# Antibody substitutions at an acidic site on a DUF2170 protein

A surface rich in carboxylates is costly to cover, because each buried charge gives up water and needs a polar partner in return. This site, on a DUF2170 domain-containing protein from Gammaproteobacteria, mixes many glutamates with aliphatic and aromatic side chains, so an antibody Fv must accommodate both kinds of chemistry. All structures and binding outcomes here are computed rather than measured.

Target sequence: MSYQQRLTELATEIDGAVTESELVLRTELIEGEEGVNVLIVSVEDREEFPVYITIDDSQVLCISHLWLEDEVIAEKRAELLDALLAMNVPMPLSSFSKLGDQYLIFGALSNQSSVNHVLEEIDMLSNNTLTAIEEFADFLQA

Starting Fv: VH: QITLKESGPTLVKPTQTLTLTCTFSGFKRSLRWYQDSWIRQPPGKALEWLASITRFDFKFYNPSLKSRLTVTKDTSKNQVVLTMTNMDPVDTATYYCARRVSRDSIYWGQGTLVTVSS VL: DIQMTQSPSSLSTSVGDRVTITCRASQDIQKNLAWYQQKPGKAPKLLIYDATKLQSGVASRFSGSGSGTDFTFTISSLQPEDVATYFCQQERSSPSTFGQGTKLEIK

Co-folded model of the target and the binder:
């Protein structure tokens, strides 16, 4: 079974699922720029923070976006980066990172992970995303 | 007032490259996520999704047209740009841009008719 | 690609009548279906999302039902302003695809 076929199975299993925190999920499977499929997970009542999921021979990767570099108050950037880095150990199942100008939060799982493990990751990632938006709001331009 | 406006040529010759620009106005600067899409409608036929780009520069293309399409954005100008190569008369359609800000909220431009003819 | 087959292709009926339009997906799309209204020369207007949920500001005479592969759009009492073409759209899997439309007219 290819990883692309596995992602298709996950899309079906996750669509309409309800997580531990009672999050209701909807999915869309879409082909990305490089021909790699991406699973887009919309979370009911949190639809401005979708979760993007990919799978390959390395891992299952779950990503949610936070803000862009140009939204960060320049004078507070060093403090923000230090705080984000410091949170990566105590924050469960999620880590902060950057990809170019994009600040993001992600979780990485074994590419052998069950749907239940992926649902647990989505649940925690979505909750951590809301916490991060609230906790770090003072570092962002209004 | 939220508006989306498509701009670009209305007549293109076969084999030429089409470039269309969508200009957004009236959206809050604090808008945290959106997905912008290009959709076309040939006269009397179904809509066809072409490409999408998110606020965070994730890009998605219709697989049947992927080799001909490029979508980009210019955040400083509040614009999204579609480029479509090797135009053919079958590509004659009204081209729309749209912005989705949530599952229940999507805004459409008025569309621009592009005719491909020698 | 997921094919969306819509019926009827056109419908002519009277003000006050109940209108039913169906859409069938070639694969199970669960509830990932939207219904749009489009008037001539205008962009589509979203009416129903997630198969059954009414868009804000849309009249309550419009409704949607179904799950899986078979979906129904209903206008409980047709009004003169409802003359338009109606489409379904699946959003389960890329490329997102649309029905061919149902042209609705008043007799």
């Amino acid at each position: 079974m290819s990883y692309q076929q596995r992602l298709t199975e996950l899309a079906t299993e996750i669509d309409g699922a309800v997580t531990e925190s009672e999050l209701v999920l909807r999915t869309e499977l879409i082909e990305g720029e490089e021909g790699v499929n991406v699973l887009i997970v919309s979370v009911e009542d949190r639809e401005e923070f979708p979760v993007y999921i990919t799978i390959d021979d390395s891992q299952v990767l779950c990503i949610s976006h936070l803000w862009l570099e140009d939204e960060v108050i320049a004078e507070k950037r060093a403090e923000l980066l230090d705080a984000l880095l410091a949170m990566n150990v105590p924050m469960p199942l999620s880590s902060f990172s950057k990809l170019g100008d994009q600040y993001l939060i992600f979780g990485a799982l074994s590419n052998q992970s069950s749907v239940n493990h992926v649902l647990e990751e989505i649940d925690m990632l979505s909750n951590n995303t809301l916490t991060a938006i609230e906790e770090f709001a003072d570092f962002l331009q209004a | 007032q939220i508006t989306l406006k498509e701009s670009g040529p209305t007549l293109v010759k076969p084999t030429q490259t089409l470039t269309l620009t969508c200009t957004f106005s009236g959206f809050k600067r604090s808008l945290r996520w959106y997905q912008d899409s290009w959709i076309r409608q040939p006269p009397g036929k179904a809509l066809e999704w072409l490409a999408s780009i998110t606020r965070f520069d994730f890009k998605f293309y219709n697989p049947s047209l992927k080799s001909r399409l490029t979508v980009t954005k210019d955040t400083s100008k509040n614009q999204v740009v579609l480029t479509m190569t090797n135009m053919d008369p079958v590509d004659t359609a009204t081209y729309y841009c749209a912005r989705r800000v949530s599952r229940d909220s999507i805004y459409w431009g008025q569309g621009t008719l592009v005719t491909v003819s020698s | 690609d997921i094919q969306m087959t819509q019926s009827p292709s056109s419908l002519s009926t009277s003000v006050g009548d109940r209108v039913t339009i169906t859409c069938r997906a070639s694969q199970d799309i669960q509830k990932n279906l939207a219904w749009y209204q489009q008037k001539p020369g205008k962009a589509p207007k979203l009416l129903i999302y997630d198969a059954t949920k009414l868009q804000s500001g849309v009249a309550s005479r419009f409704s949607g039902s179904g799950s899986g592969t078979d979906f129904t759009f209903t206008i409980s009492s047709l009004q003169p302003e409802d003359v338009a073409t109606y489409f379904c759209q699946q959003e389960r899997s890329s490329p997102s695809t649309f029905g061919q439309g149902t042209k609705l007219e008043i007799k």

Numbering is sequential along each chain. Antibody residues are marked HC (heavy chain) or LC (light chain), and unmarked residues belong to the target. Each mutant is compared with the parent sequence, the best design up to that point.

## 1. HC F58Y and LC I29R

Together, HC F58Y and LC I29R are predicted to destabilize the complex severely. In the parent sequence, HC F58 rests against Y52 and H65, while LC I29 has no consistent target contact. A buried hydroxyl or a disturbed CDR-L1 could be responsible, but the mutant cannot be placed reliably on the target, and the two effects cannot be separated.

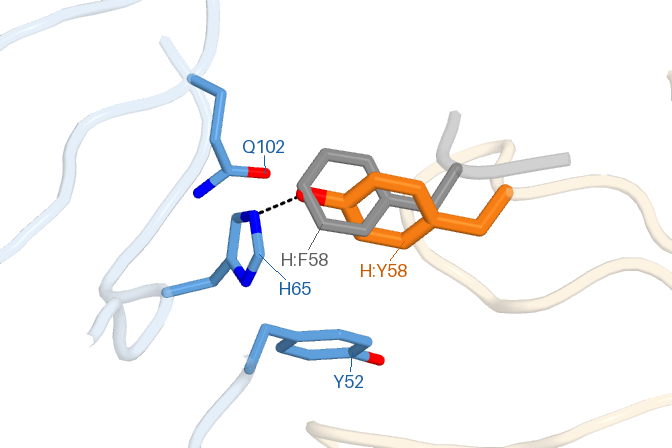
HC F58Y near Y52, H65 and Q102, with the old side chain gray, the new one orange and target residues blue. Dashes in these pictures mark polar contacts in a single prediction; the text counts only contacts that most of the models share.

## 2. HC D57T

HC D57T is strongly disfavored by the calculation. The CDR-H2 aspartate only grazes Q102, and the mutant yields no dependable structure, so contacts do not explain the loss. The aspartate may help shape its loop.

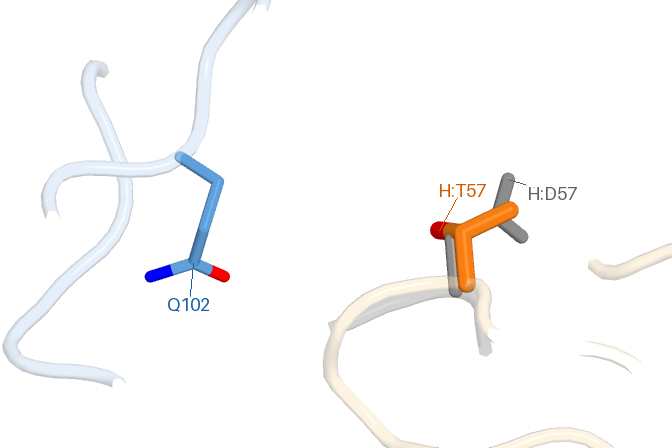
HC D57T beside target Q102.

## 3. HC Y61W and LC R92G

With HC Y61W and LC R92G, predicted binding is greatly reduced. HC Y61 lies at the fringe of E31 and E33, whereas LC R92 touches A11, hydrogen-bonds to T12 and pairs backbone to backbone with L29. Glycine might loosen that pairing, or tryptophan might crowd CDR-H2, but the mutant's binding geometry is uncertain.

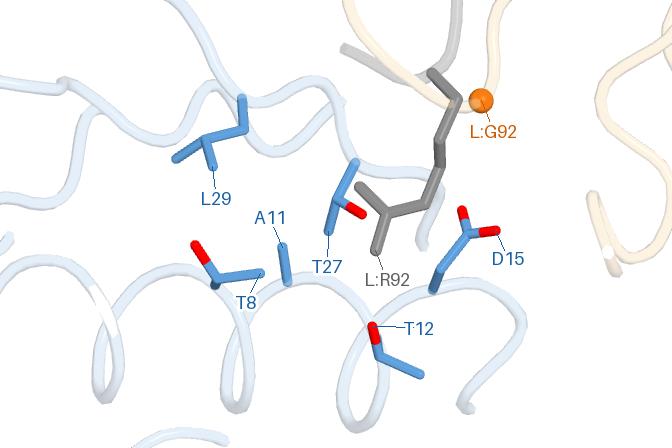
LC R92G among target residues including A11, T12 and L29.

## 4. LC S94T

The predicted effect of LC S94T is large and positive. This CDR-L3 residue keeps its backbone pairing with L29 and its contact with I30, and adds a hydrogen bond to the E31 backbone. Elsewhere, HC F58 exchanges H65 for I30 and V38, and HC W33 loses its bond to Y52. Branched threonine may suit an extended backbone alongside the target strand, at least in this background. The mutant becomes the parent sequence.

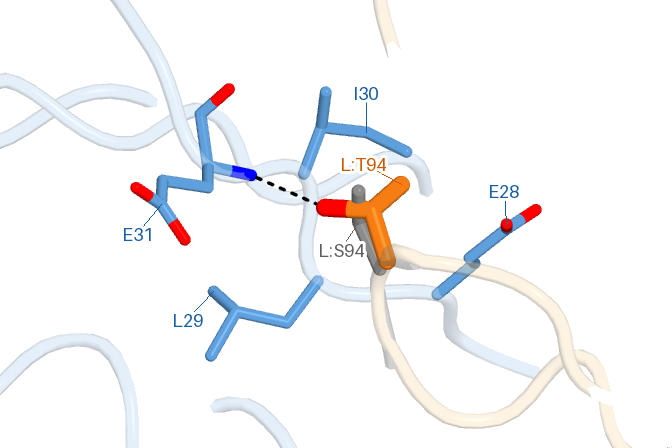
LC S94T alongside target E28, L29, I30 and E31.

## 5. HC D57P and LC S93R

Combining HC D57P with LC S93R has a strongly negative predicted effect. The original residues brush Q102 and lie against L29, respectively, and no trustworthy arrangement emerges for their replacements. A second loss on replacing HC D57 fits a role in loop shape, although a bulky arginine beside L29 could also be responsible.

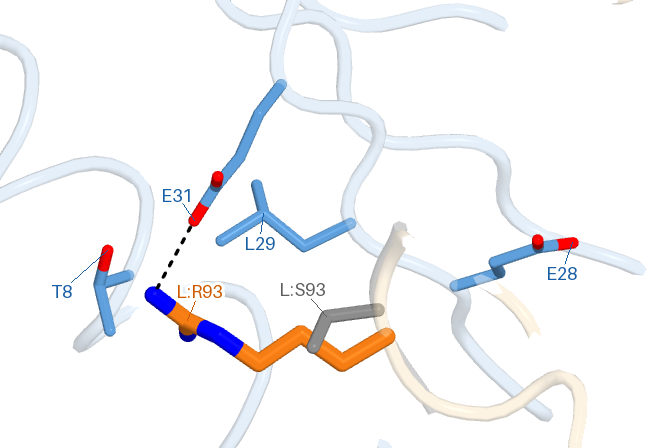
LC S93R with target T8, E28, L29 and E31.

## 6. LC D50T

LC D50T sharply reduces predicted binding. The CDR-L2 aspartate forms a salt bridge with R26, a rare positive charge in this site. Neutral threonine cannot replace that pairing, which plausibly explains the loss, though the mutant's own contacts remain unresolved.

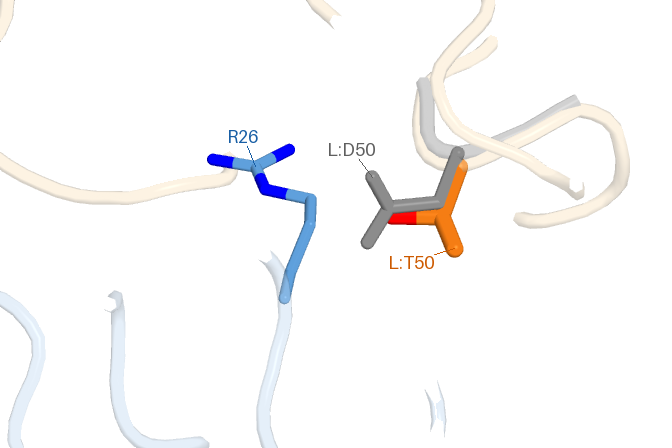
LC D50T beside target R26.

## 7. LC Q30S

LC Q30S is predicted to destabilize the complex markedly. Glutamine lies against T12 and D15 and hydrogen-bonds to both backbones, whereas serine makes only a hydrogen bond to D15. LC N32 also loses its bond to D15, while LC R92 gains a salt bridge there. Serine is probably too small to cover this patch.

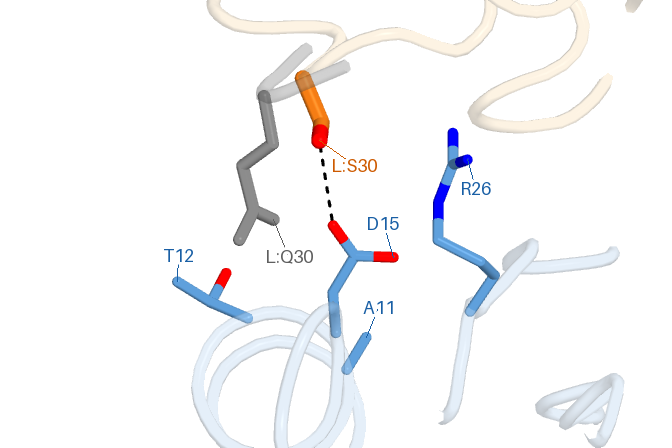
LC Q30S with target A11, T12, D15 and R26.

## 8. HC F60I and LC N32Y

The pair HC F60I and LC N32Y is heavily disfavored by the calculation. Isoleucine still meets I30, but tyrosine trades the asparagine's hydrogen bond to D15 for contact with R26. The antibody shifts, pulling HC R32 off E48 and F49, and HC W33 off P50. Either substitution could drive this rearrangement.

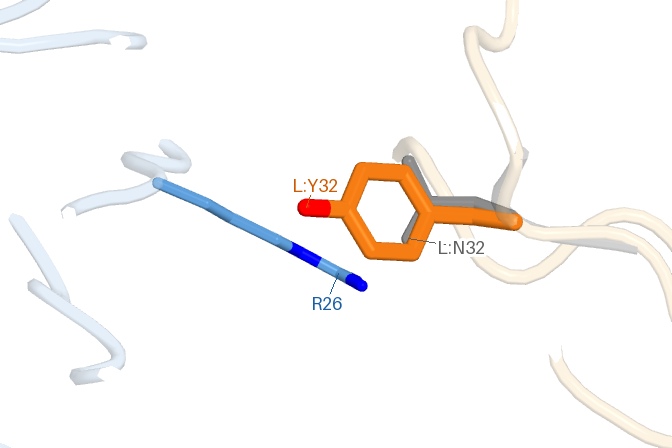
LC N32Y near target R26, with the old antibody superposed on the new pose.

## 9. LC S96Y

Predicted binding is improved by LC S96Y. Serine has no persistent partner on the target, while the longer tyrosine hydrogen-bonds to E28. A close approach between the like charges of LC E91 and E28 disappears, and HC W33 regains its bond to Y52, although LC K53 loses a salt bridge with E44. The gain may come from giving E28 a more suitable neighbor. This substitution is carried forward.

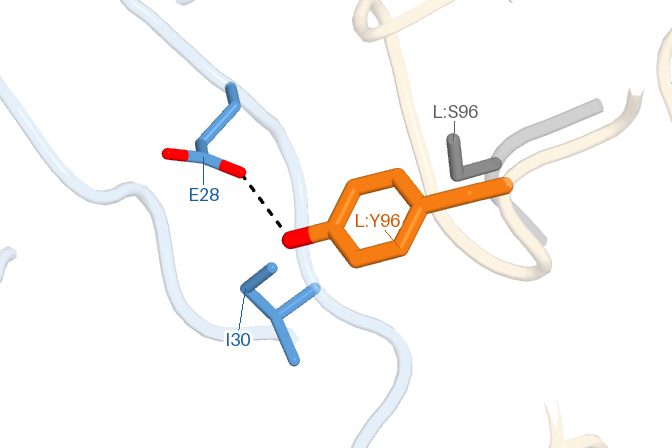
LC S96Y with target E28 and I30.

## 10. HC F60L

For HC F60L, the predicted effect is large and negative. Both side chains touch I30, so the local contacts offer little explanation. Farther away, HC R103 loses its backbone hydrogen bond to E47, and LC R92 its salt bridge with D15. Consistent with the isoleucine mutant, a flat ring may fill this space better than a branched aliphatic group.

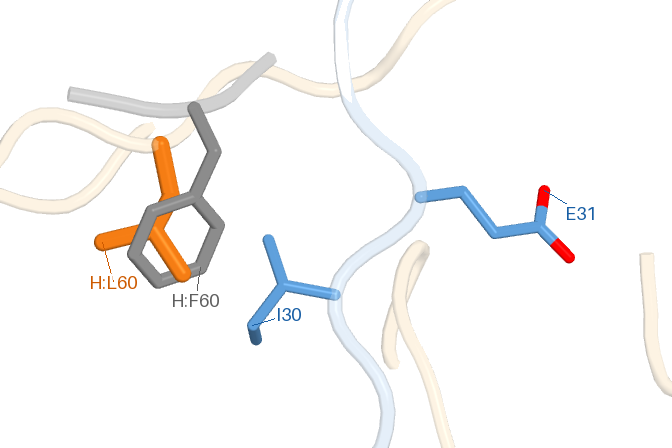
HC F60L next to target I30 and E31.

## 11. HC Q35R and HC T54E

HC Q35R and HC T54E are jointly predicted to stabilize the complex. Arginine forms a salt bridge with E28 where glutamine had no lasting contact. Glutamate lies against Y52 and hydrogen-bonds to it, whereas threonine scarcely reached it, and HC F58 adds contact with I40. Both longer side chains appear to find complementary partners, so neither can be credited alone. Both enter the parent sequence.

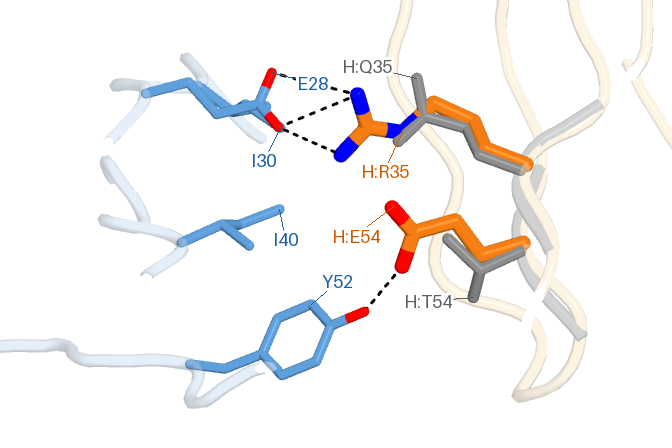
HC T54E and HC Q35R with target E28, I30, I40 and Y52.

## 12. HC W33Y and LC T94S

HC W33Y with LC T94S leaves predicted binding essentially unchanged. Tyrosine preserves the contacts with E48 and P50 but lacks the bond to Y52. Serine now makes the same contacts as threonine, including the E31 backbone bond. The earlier advantage of threonine may therefore depend on context, unless the two substitutions offset each other. The parent sequence is retained.

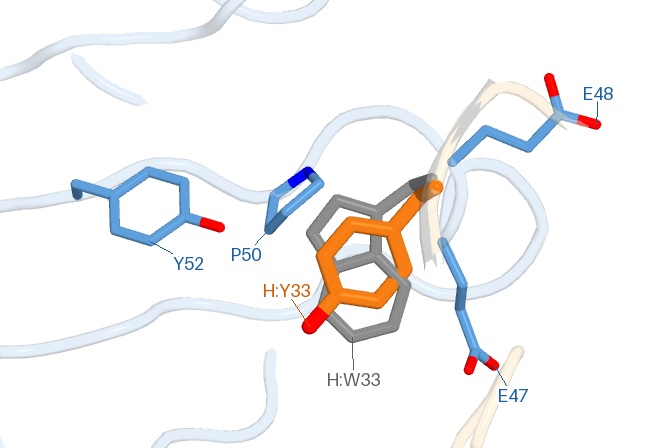
HC W33Y with target E47, E48, P50 and Y52.

## 13. LC Q30Y and LC R92T

The predicted effect of LC Q30Y with LC R92T is roughly neutral. Tyrosine gives up the T12 backbone bond and spreads over D15, G16 and R26. Threonine loses the arginine's interactions with D15 and T27 but keeps the backbone pairing with L29. The ring's coverage, and a restored salt bridge from LC K53 to E44, may compensate. Neither substitution is kept.

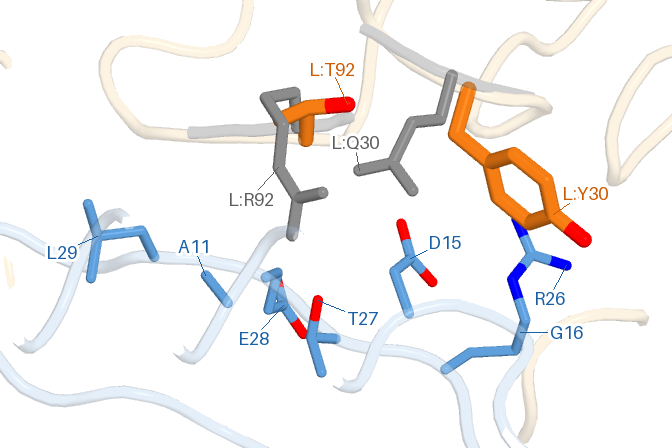
LC R92T and LC Q30Y among target residues including D15, G16, R26, T27 and L29.

## 14. LC R92N

LC R92N is neither clearly favored nor disfavored by the calculation. The D15 salt bridge and T27 hydrogen bonds vanish, while the L29 pairing persists. This suggests that the main chain matters more here than the charge. The parent sequence stands.

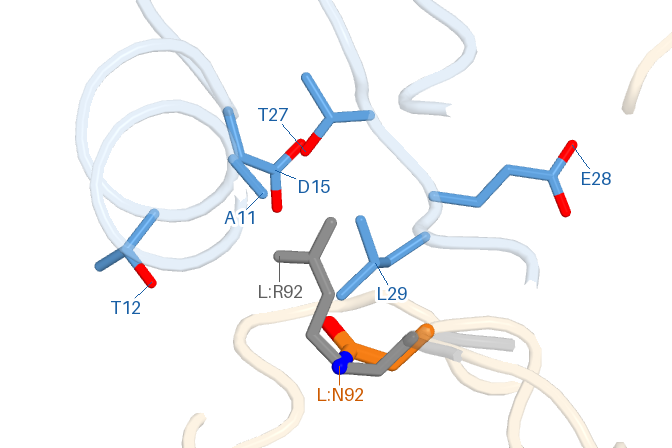
LC R92N among target residues including D15, T27 and L29.

## The resulting design and what the predictions favor

The best design overall is mutant 11, which carries HC Q35R, HC T54E, LC S94T and LC S96Y. Its predicted binding is greatly improved over the start, and its interface is modelled with confidence.

Final Fv: VH: QITLKESGPTLVKPTQTLTLTCTFSGFKRSLRWYRDSWIRQPPGKALEWLASIERFDFKFYNPSLKSRLTVTKDTSKNQVVLTMTNMDPVDTATYYCARRVSRDSIYWGQGTLVTVSS VL: DIQMTQSPSSLSTSVGDRVTITCRASQDIQKNLAWYQQKPGKAPKLLIYDATKLQSGVASRFSGSGSGTDFTFTISSLQPEDVATYFCQQERSTPYTFGQGTKLEIK

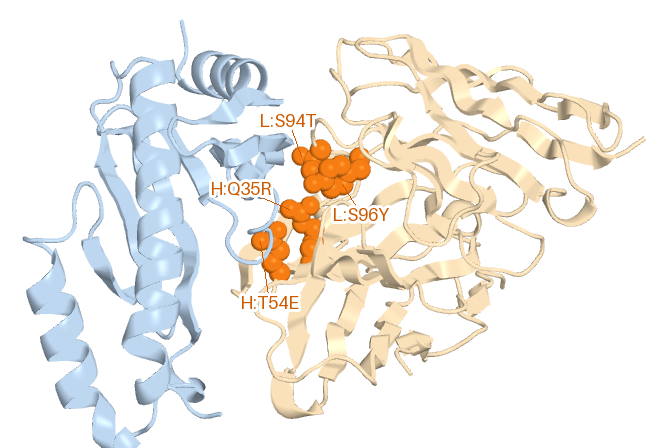
The final complex, with the target pale blue, the antibody pale orange and side chains that differ from the start as orange spheres.

The predictions favor a binder organized around the target strand from R26 to E31. LC positions 92 and 94 pair with the L29 backbone and tolerate some variation among polar side chains. Charged groups receive matching partners: an acid at LC 50 for R26, and a hydrogen-bond donor at LC 96 with a base at HC 35 for E28. That base is favored in combination with a glutamate at HC 54 reaching Y52.

Aromatic residues cover the less polar surface in the model, with HC F60 on I30, HC F58 across I30, V38, I40 and Y52, HC W33 on P50, and the unvaried HC F56 along H65 to L68. LC 30 appears to need a side chain large enough to lie over D15.

The calculations argue against leucine at HC 60, serine at LC 30, and replacing the aspartate at LC 50 or HC 57. Glycine at LC 92, arginine at LC 93, and tyrosine at HC 58 or LC 32 also merit caution, although each appears only alongside another substitution.